Minibinder swaps against a nuclear transport factor 2 family protein

The target was a nuclear transport factor 2 family protein from Alphaproteobacteria.

Target sequence: MRRDAELLDAIQTYFDALYTCDLALFDRIFHPACSLFDADEGRITVDPIADYRAVIAKRVSPASRGQDREDDIILIDWLSEKAATVKVRLRIHANIFIDHLCFARGEEGWRIVAKVWHLESVRA

Starting binder sequence: MSKYFYEKALRTFSKQLSILEKNGETGSPLYKEIKSLYKKAERLAASGEDDEEFIAELAIFFH

Every structure and every verdict on binding came from a computed prediction of the interface, and none was measured.

Step 1. F5Q+R11H+H63Y. Binder Phe5 lay against target Ala54, Val55 and Lys58, while binder Arg11 grazed the surface. Binder His63 nestled against target Phe97 and Trp117 and hydrogen-bonded to Asp99 and Lys115. The variant ranked far lower, and the starting binder remained the parent sequence. It could not be placed reliably on the target, so no contacts showed which swap was responsible.

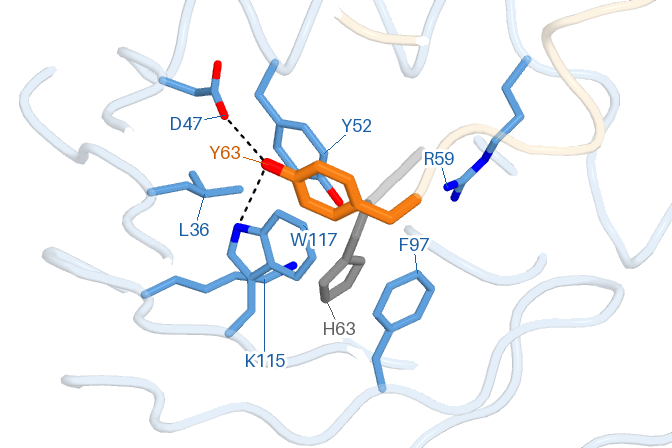
H63Y near target Tyr52, Phe97, Lys115 and Trp117, with the old side chain gray, the new one orange and target residues blue. Throughout, dashed lines are the polar contacts of just the one model drawn; only those that persist from model to model count as bonds in the text.

Step 2. Q16G+I55E+A56E. Binder Gln16 hydrogen-bonded to target Asn95 and touched Val122. Binder Ile55 and, faintly, Ala56 met target Lys58. The modelled interface deteriorated. The new Glu55 formed a salt bridge with target Lys58, but Gly16 lost the hydrogen bond and may have loosened the binder's first helix.

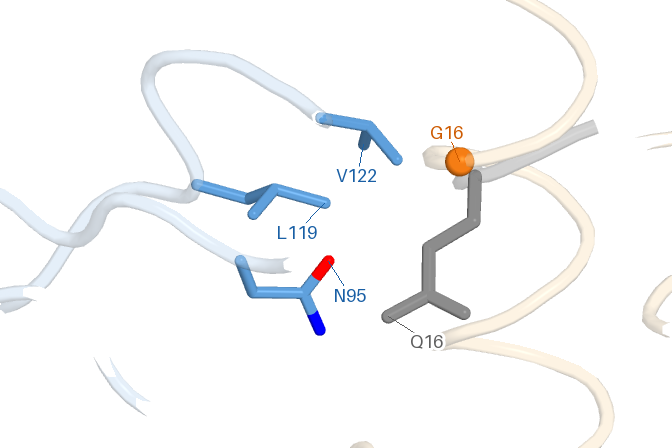
Q16G beside target Asn95, Leu119 and Val122.

Step 3. E57Q+A59T+I60D. In the binder's third helix, Glu57 had no lasting contact, Ala59 touched target Lys58 and Arg59, and Ile60 touched target Val60 and His93. The modelled interface improved, and this variant became the parent sequence. Binder Asp60 formed a salt bridge with target Arg65, while binder Thr59 met target Val55 and made a backbone hydrogen bond with Arg59. Binder His63 gained hydrogen bonds to target Tyr52 and Arg59. Better polar pairing plausibly helped, though no swap was isolated.

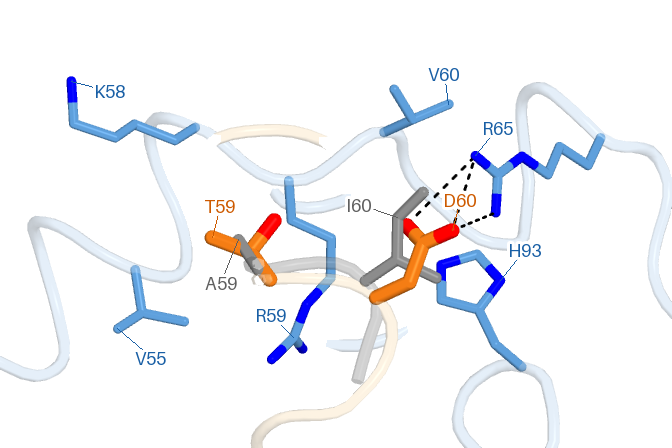
I60D+A59T among target Val55, Arg59, Arg65 and His93.

Step 4. Y4M+K8L+A56V. Binder Tyr4 hydrogen-bonded to target Asp47 and touched Asp51, binder Lys8 paired with the same Asp47, and binder Ala56 grazed target Lys58. The set was predicted to be beneficial and was carried into the parent sequence. The new Met4 stayed against target Asp51, while Leu8 and Val56 made only glancing contact. Binder Arg11 took over the salt bridge to target Asp47, and binder Ser14 hydrogen-bonded to target Glu41, so the benefit may have been indirect.

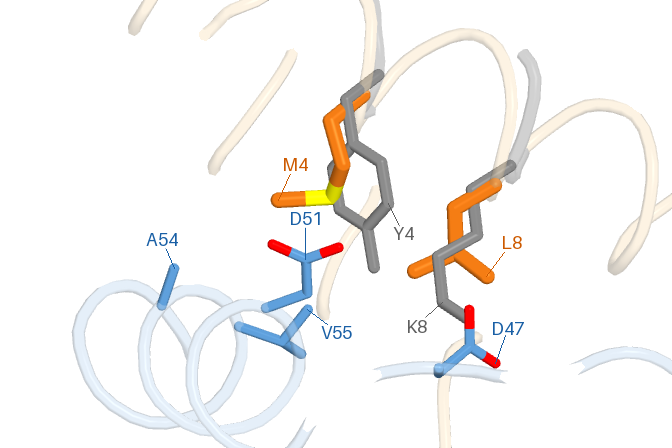
Y4M+K8L near target Asp47, Asp51 and Val55.

Step 5. M4N+I19W+T59Y. Binder Met4 touched target Asp51, Ile19 rested on target Leu119 and Val122, and Thr59 met target Val55 and Arg59. This combination ranked far below the parent sequence. No dependable complex emerged, perhaps because the large rings crowded sites suited to smaller side chains.

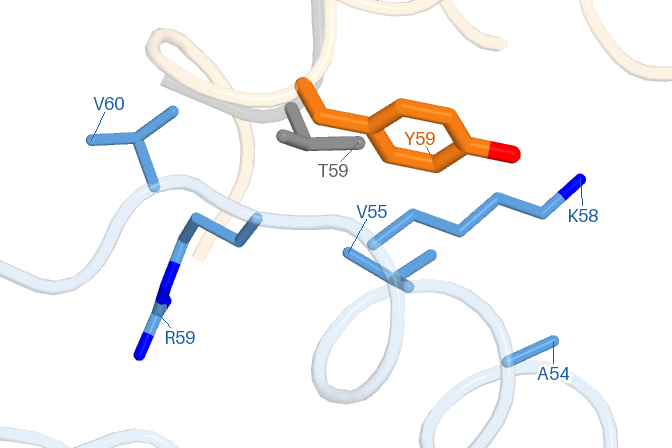
T59Y beside target Val55, Lys58 and Arg59.

Step 6. K22R+L30V+F62M. Binder Lys22 had no stable partner, Leu30 touched target Ala124, and Phe62 lay on target Val55 with a backbone hydrogen bond to Arg59. The swaps were predicted to be deleterious. The replacements kept the same partners, so the contacts did not explain the decline.

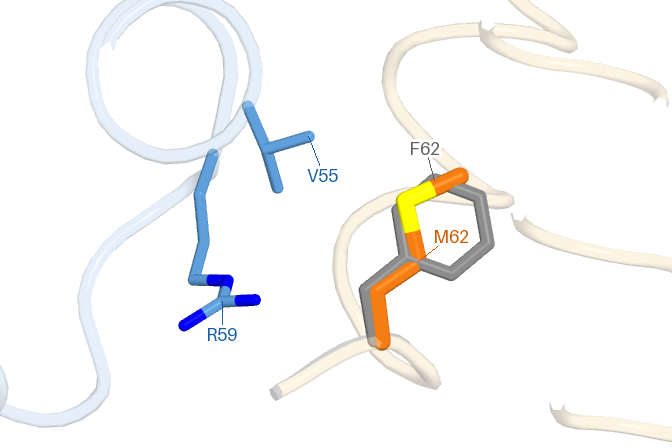
F62M beside target Val55 and Arg59.

Step 7. L30I+T59A+D60E. Binder Leu30 met target Ala124, Thr59 met target Val55 and Arg59, and Asp60 paired with target Arg65. The ranking hardly moved, and the parent sequence was kept. Binder Ala59 lost its backbone hydrogen bond and Ile30 only skimmed the target, but Glu60 preserved the salt bridge, suggesting that either acid could serve there.

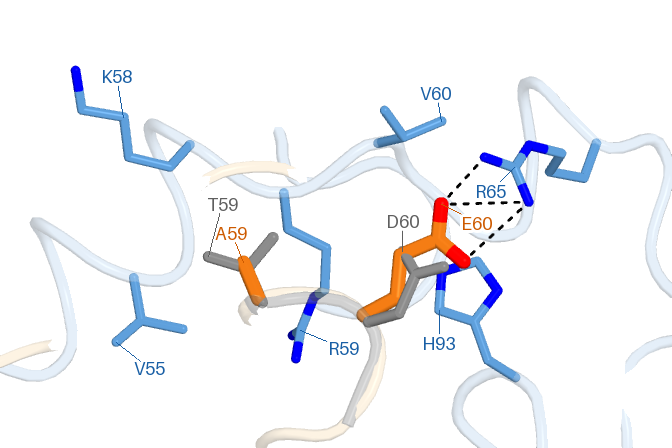
D60E+T59A among target Lys58, Arg59, Arg65 and His93.

Step 8. S14K+F61H+H63Y. Binder Ser14 hydrogen-bonded to target Glu41, Phe61 had a backbone hydrogen bond with target Asn95, and His63 bonded to target Tyr52, Arg59, Asp99 and Lys115. The set was predicted to be neutral and was not adopted. Binder Lys14 lost its hydrogen bond, while His61 kept the backbone one. Binder Tyr63 gave up target Asp99 and Lys115 but lay against Leu36, Asp47, Tyr52 and Trp117. That packing, with a new salt bridge from binder Arg11 to target Asp38, may have compensated.

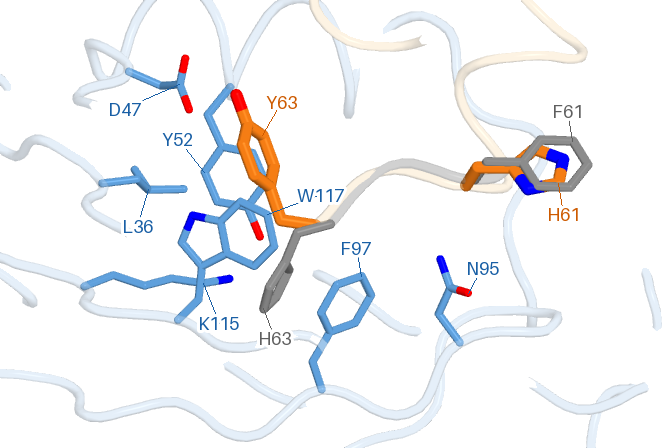
H63Y+F61H among target Leu36, Tyr52, Asn95 and Trp117.

Step 9. K15H+I19F+S28W. Binder Lys15 formed salt bridges with target Asp38 and Asp40, Ile19 touched target Leu119 and Val122, and Ser28 brushed target Ala124. The modelled interface deteriorated sharply. Binder His15 hydrogen-bonded to target Asp40 but made no salt bridges, Phe19 met target Ser121 and Val122, and Trp28 met target Arg123 and Ala124. Mostly uncharged histidine probably suited the acidic patch poorly, though added bulk could also have mattered.

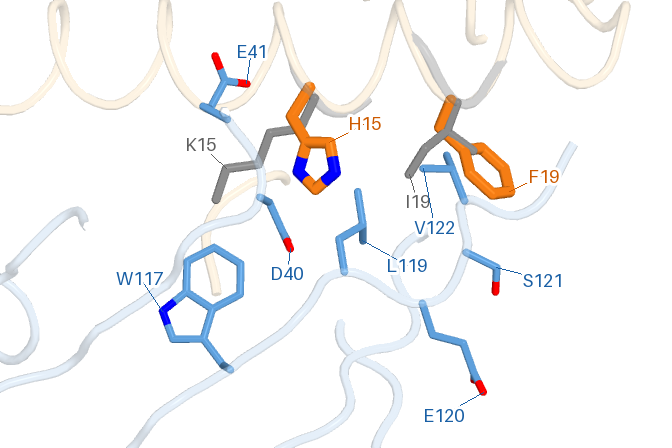
K15H+I19F near target Asp40, Glu41, Leu119 and Val122.

Step 10. F5S+R11K+F61Y. Binder Phe5 covered target Ala54, Val55 and Lys58, Arg11 paired with target Asp47 near the like-charged Arg43, and Phe61 had its backbone bond with target Asn95. The result ranked much lower. Binder Tyr61 kept that bond and Lys11 switched to target Asp38, but Ser5 made no lasting contact. Binder Met4, Ser14 and Ile55 also lost contacts, suggesting that the ring had helped seat the binder.

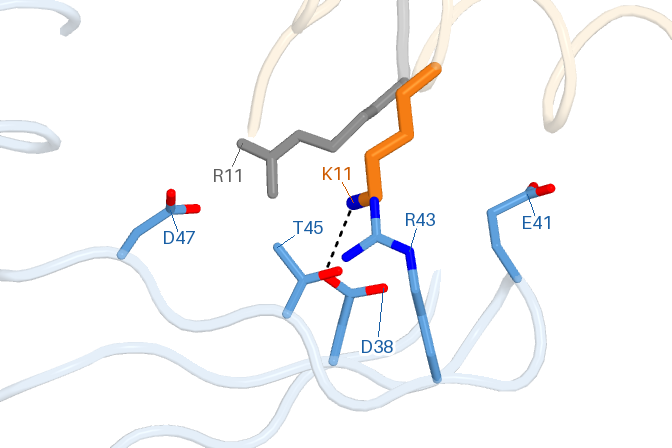
R11K among target Asp38, Glu41, Arg43 and Asp47.

Step 11. F5M+L30I+V56A. Binder Phe5 sat on the target helix bearing Val55, Leu30 touched target Ala124, and Val56 grazed target Lys58 and Val60. These swaps were predicted to be strongly deleterious. Binder Met5 and Ile30 retained their partners, leaving the drop unexplained by contacts. A flexible methionine may have been a poor substitute for a flat ring.

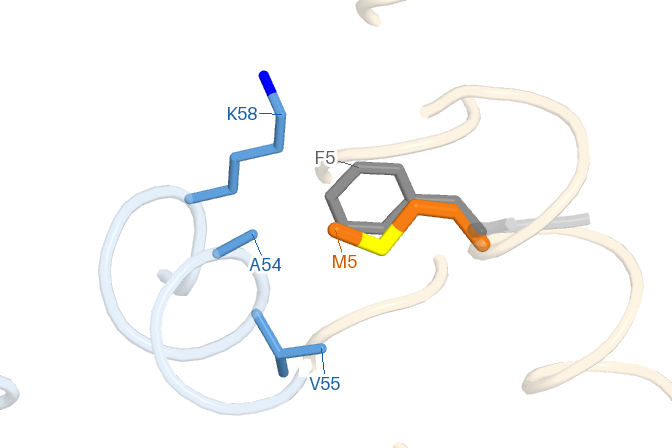
F5M against target Ala54, Val55 and Lys58.

Step 12. I34A+E52D+F62I. Binder Ile34 had no persistent target contact, Glu52 formed a salt bridge with target Lys58, and Phe62 met target Val55 and Arg59. The variant ranked lower. Binder Ile62 kept those partners, but Asp52, possibly too short, lost the bridge. Binder Phe61 also lost its backbone bond, and Ala34 might have weakened the binder's own fold.

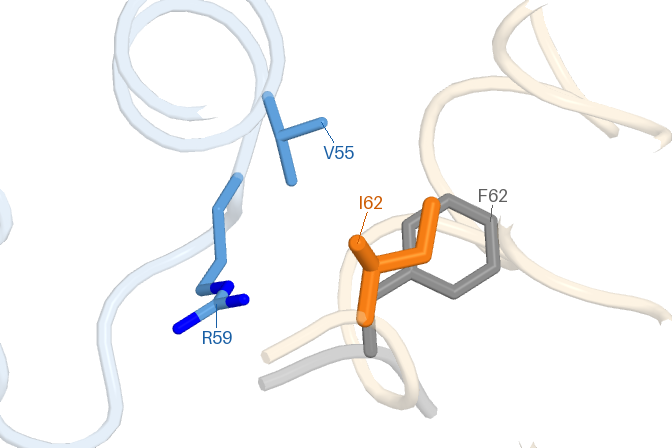
F62I beside target Val55 and Arg59.

Step 13. F5H+L8F+L20R. Binder Phe5 lay across target Ala54, Val55 and Lys58, Leu8 skimmed target Val55, and Leu20 touched target Val122. The ranking fell steeply. The binder's placement was too uncertain to assign contacts, but putting polar residues at the hydrophobic positions 5 and 20 was a plausible cause.

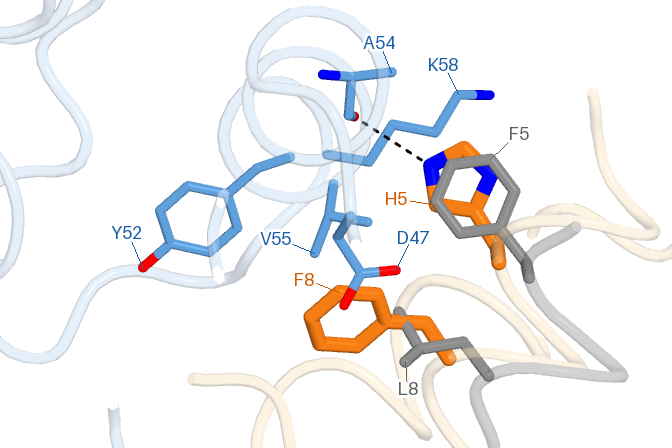
F5H+L8F near target Ala54, Val55 and Lys58.

Step 14. S14Y+S28M+L30D. Binder Ser14 hydrogen-bonded to target Glu41, while binder Leu30 and, lightly, Ser28 touched target Ala124. The modelled interface deteriorated. Binder Tyr14 touched target Glu41 without the bond, and binder Met28 and Asp30 made little or no contact. Binder Ile19 and Leu20 left target Val122, and Lys15 lost its bridge to target Asp40, suggesting that the first helix had shifted.

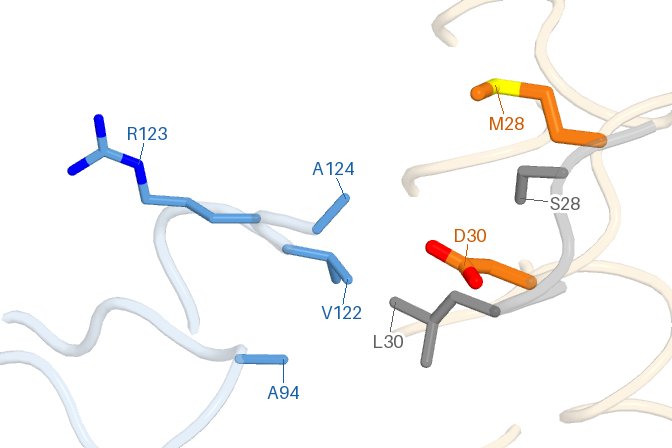
L30D+S28M near target Val122, Arg123 and Ala124.

Step 15. K15I+E25L+L30V. Binder Lys15 paired with target Asp38 and Asp40, and binder Glu25 and Leu30 touched target Ala124. The predicted effect was deleterious. Binder Ile15 lay against target Asp40, Glu41 and Leu119 without salt bridges, Leu25 only grazed target Ala124, and binder Ser14 lost its hydrogen bond. As in step 9, removing the positive charge probably contributed.

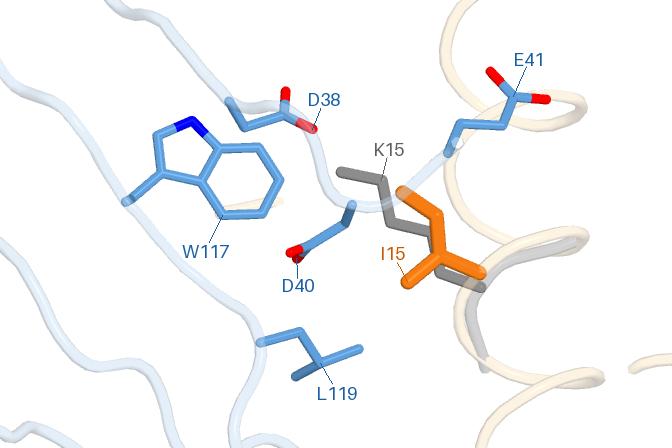
K15I among target Asp38, Asp40, Glu41 and Leu119.

Step 16. L30V+D60E+F62M. Binder Leu30 touched target Ala124, Asp60 paired with target Arg65, and Phe62 rested on target Val55. This variant ranked below the parent sequence. Binder Glu60 and Met62 kept their partners, while Val30 only brushed target Val122 and Arg123. Step 6 shared L30V+F62M and also declined, suggesting that this smaller pair fitted less well.

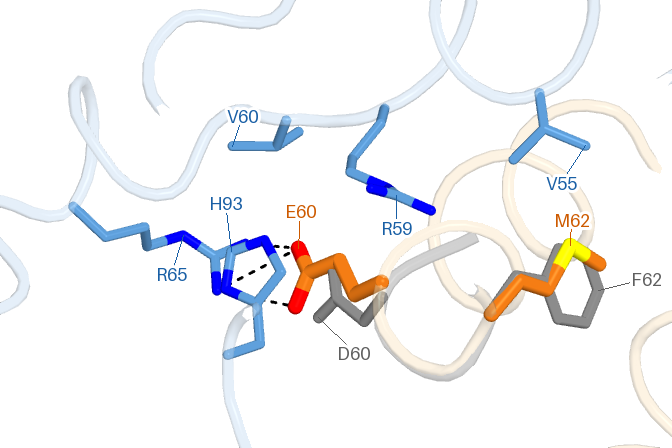
D60E+F62M among target Val55, Arg59, Arg65 and His93.

The best design came from step 4 and carried Y4M+K8L+A56V+E57Q+A59T+I60D. It ranked higher than the start, and its interface was predicted with confidence.

Final binder sequence: MSKMFYELALRTFSKQLSILEKNGETGSPLYKEIKSLYKKAERLAASGEDDEEFIVQLTDFFH

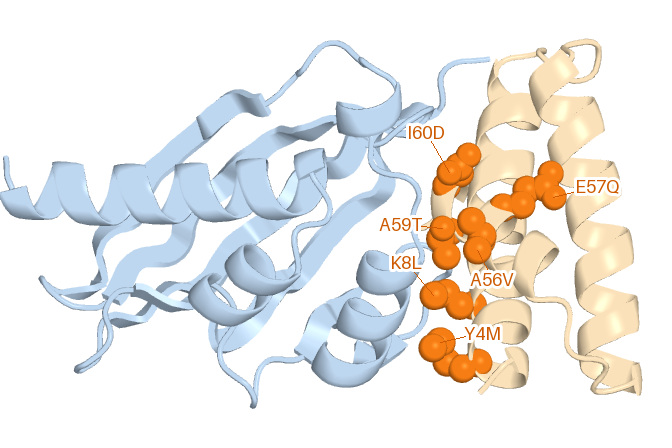
The final complex, with the target pale blue, the binder pale orange and side chains differing from the start as orange spheres.

Because swaps came in groups, the preferences at each position remained inferences. On the binder's first helix, the predictions favored phenylalanine at 5 against target Ala54, Val55 and Lys58, a positive charge at 15 for target Asp38 and Asp40, and aliphatic residues at 19 and 20 beside target Val122. Binder Arg11 and Ser14 added polar links to target Asp47 and Glu41.

Further along the binder, they favored leucine at 30 near target Ala124, glutamate at 52 for target Lys58, a small residue at 59, an acid at 60 for target Arg65, and phenylalanine at 62 on target Val55. Position 63 suited a ring beside target Trp117, either histidine or, in one combination, tyrosine. The predictions argued against replacing binder Phe5, removing the charge at 15, putting large aromatics at 19, or shrinking positions 30 and 62 together.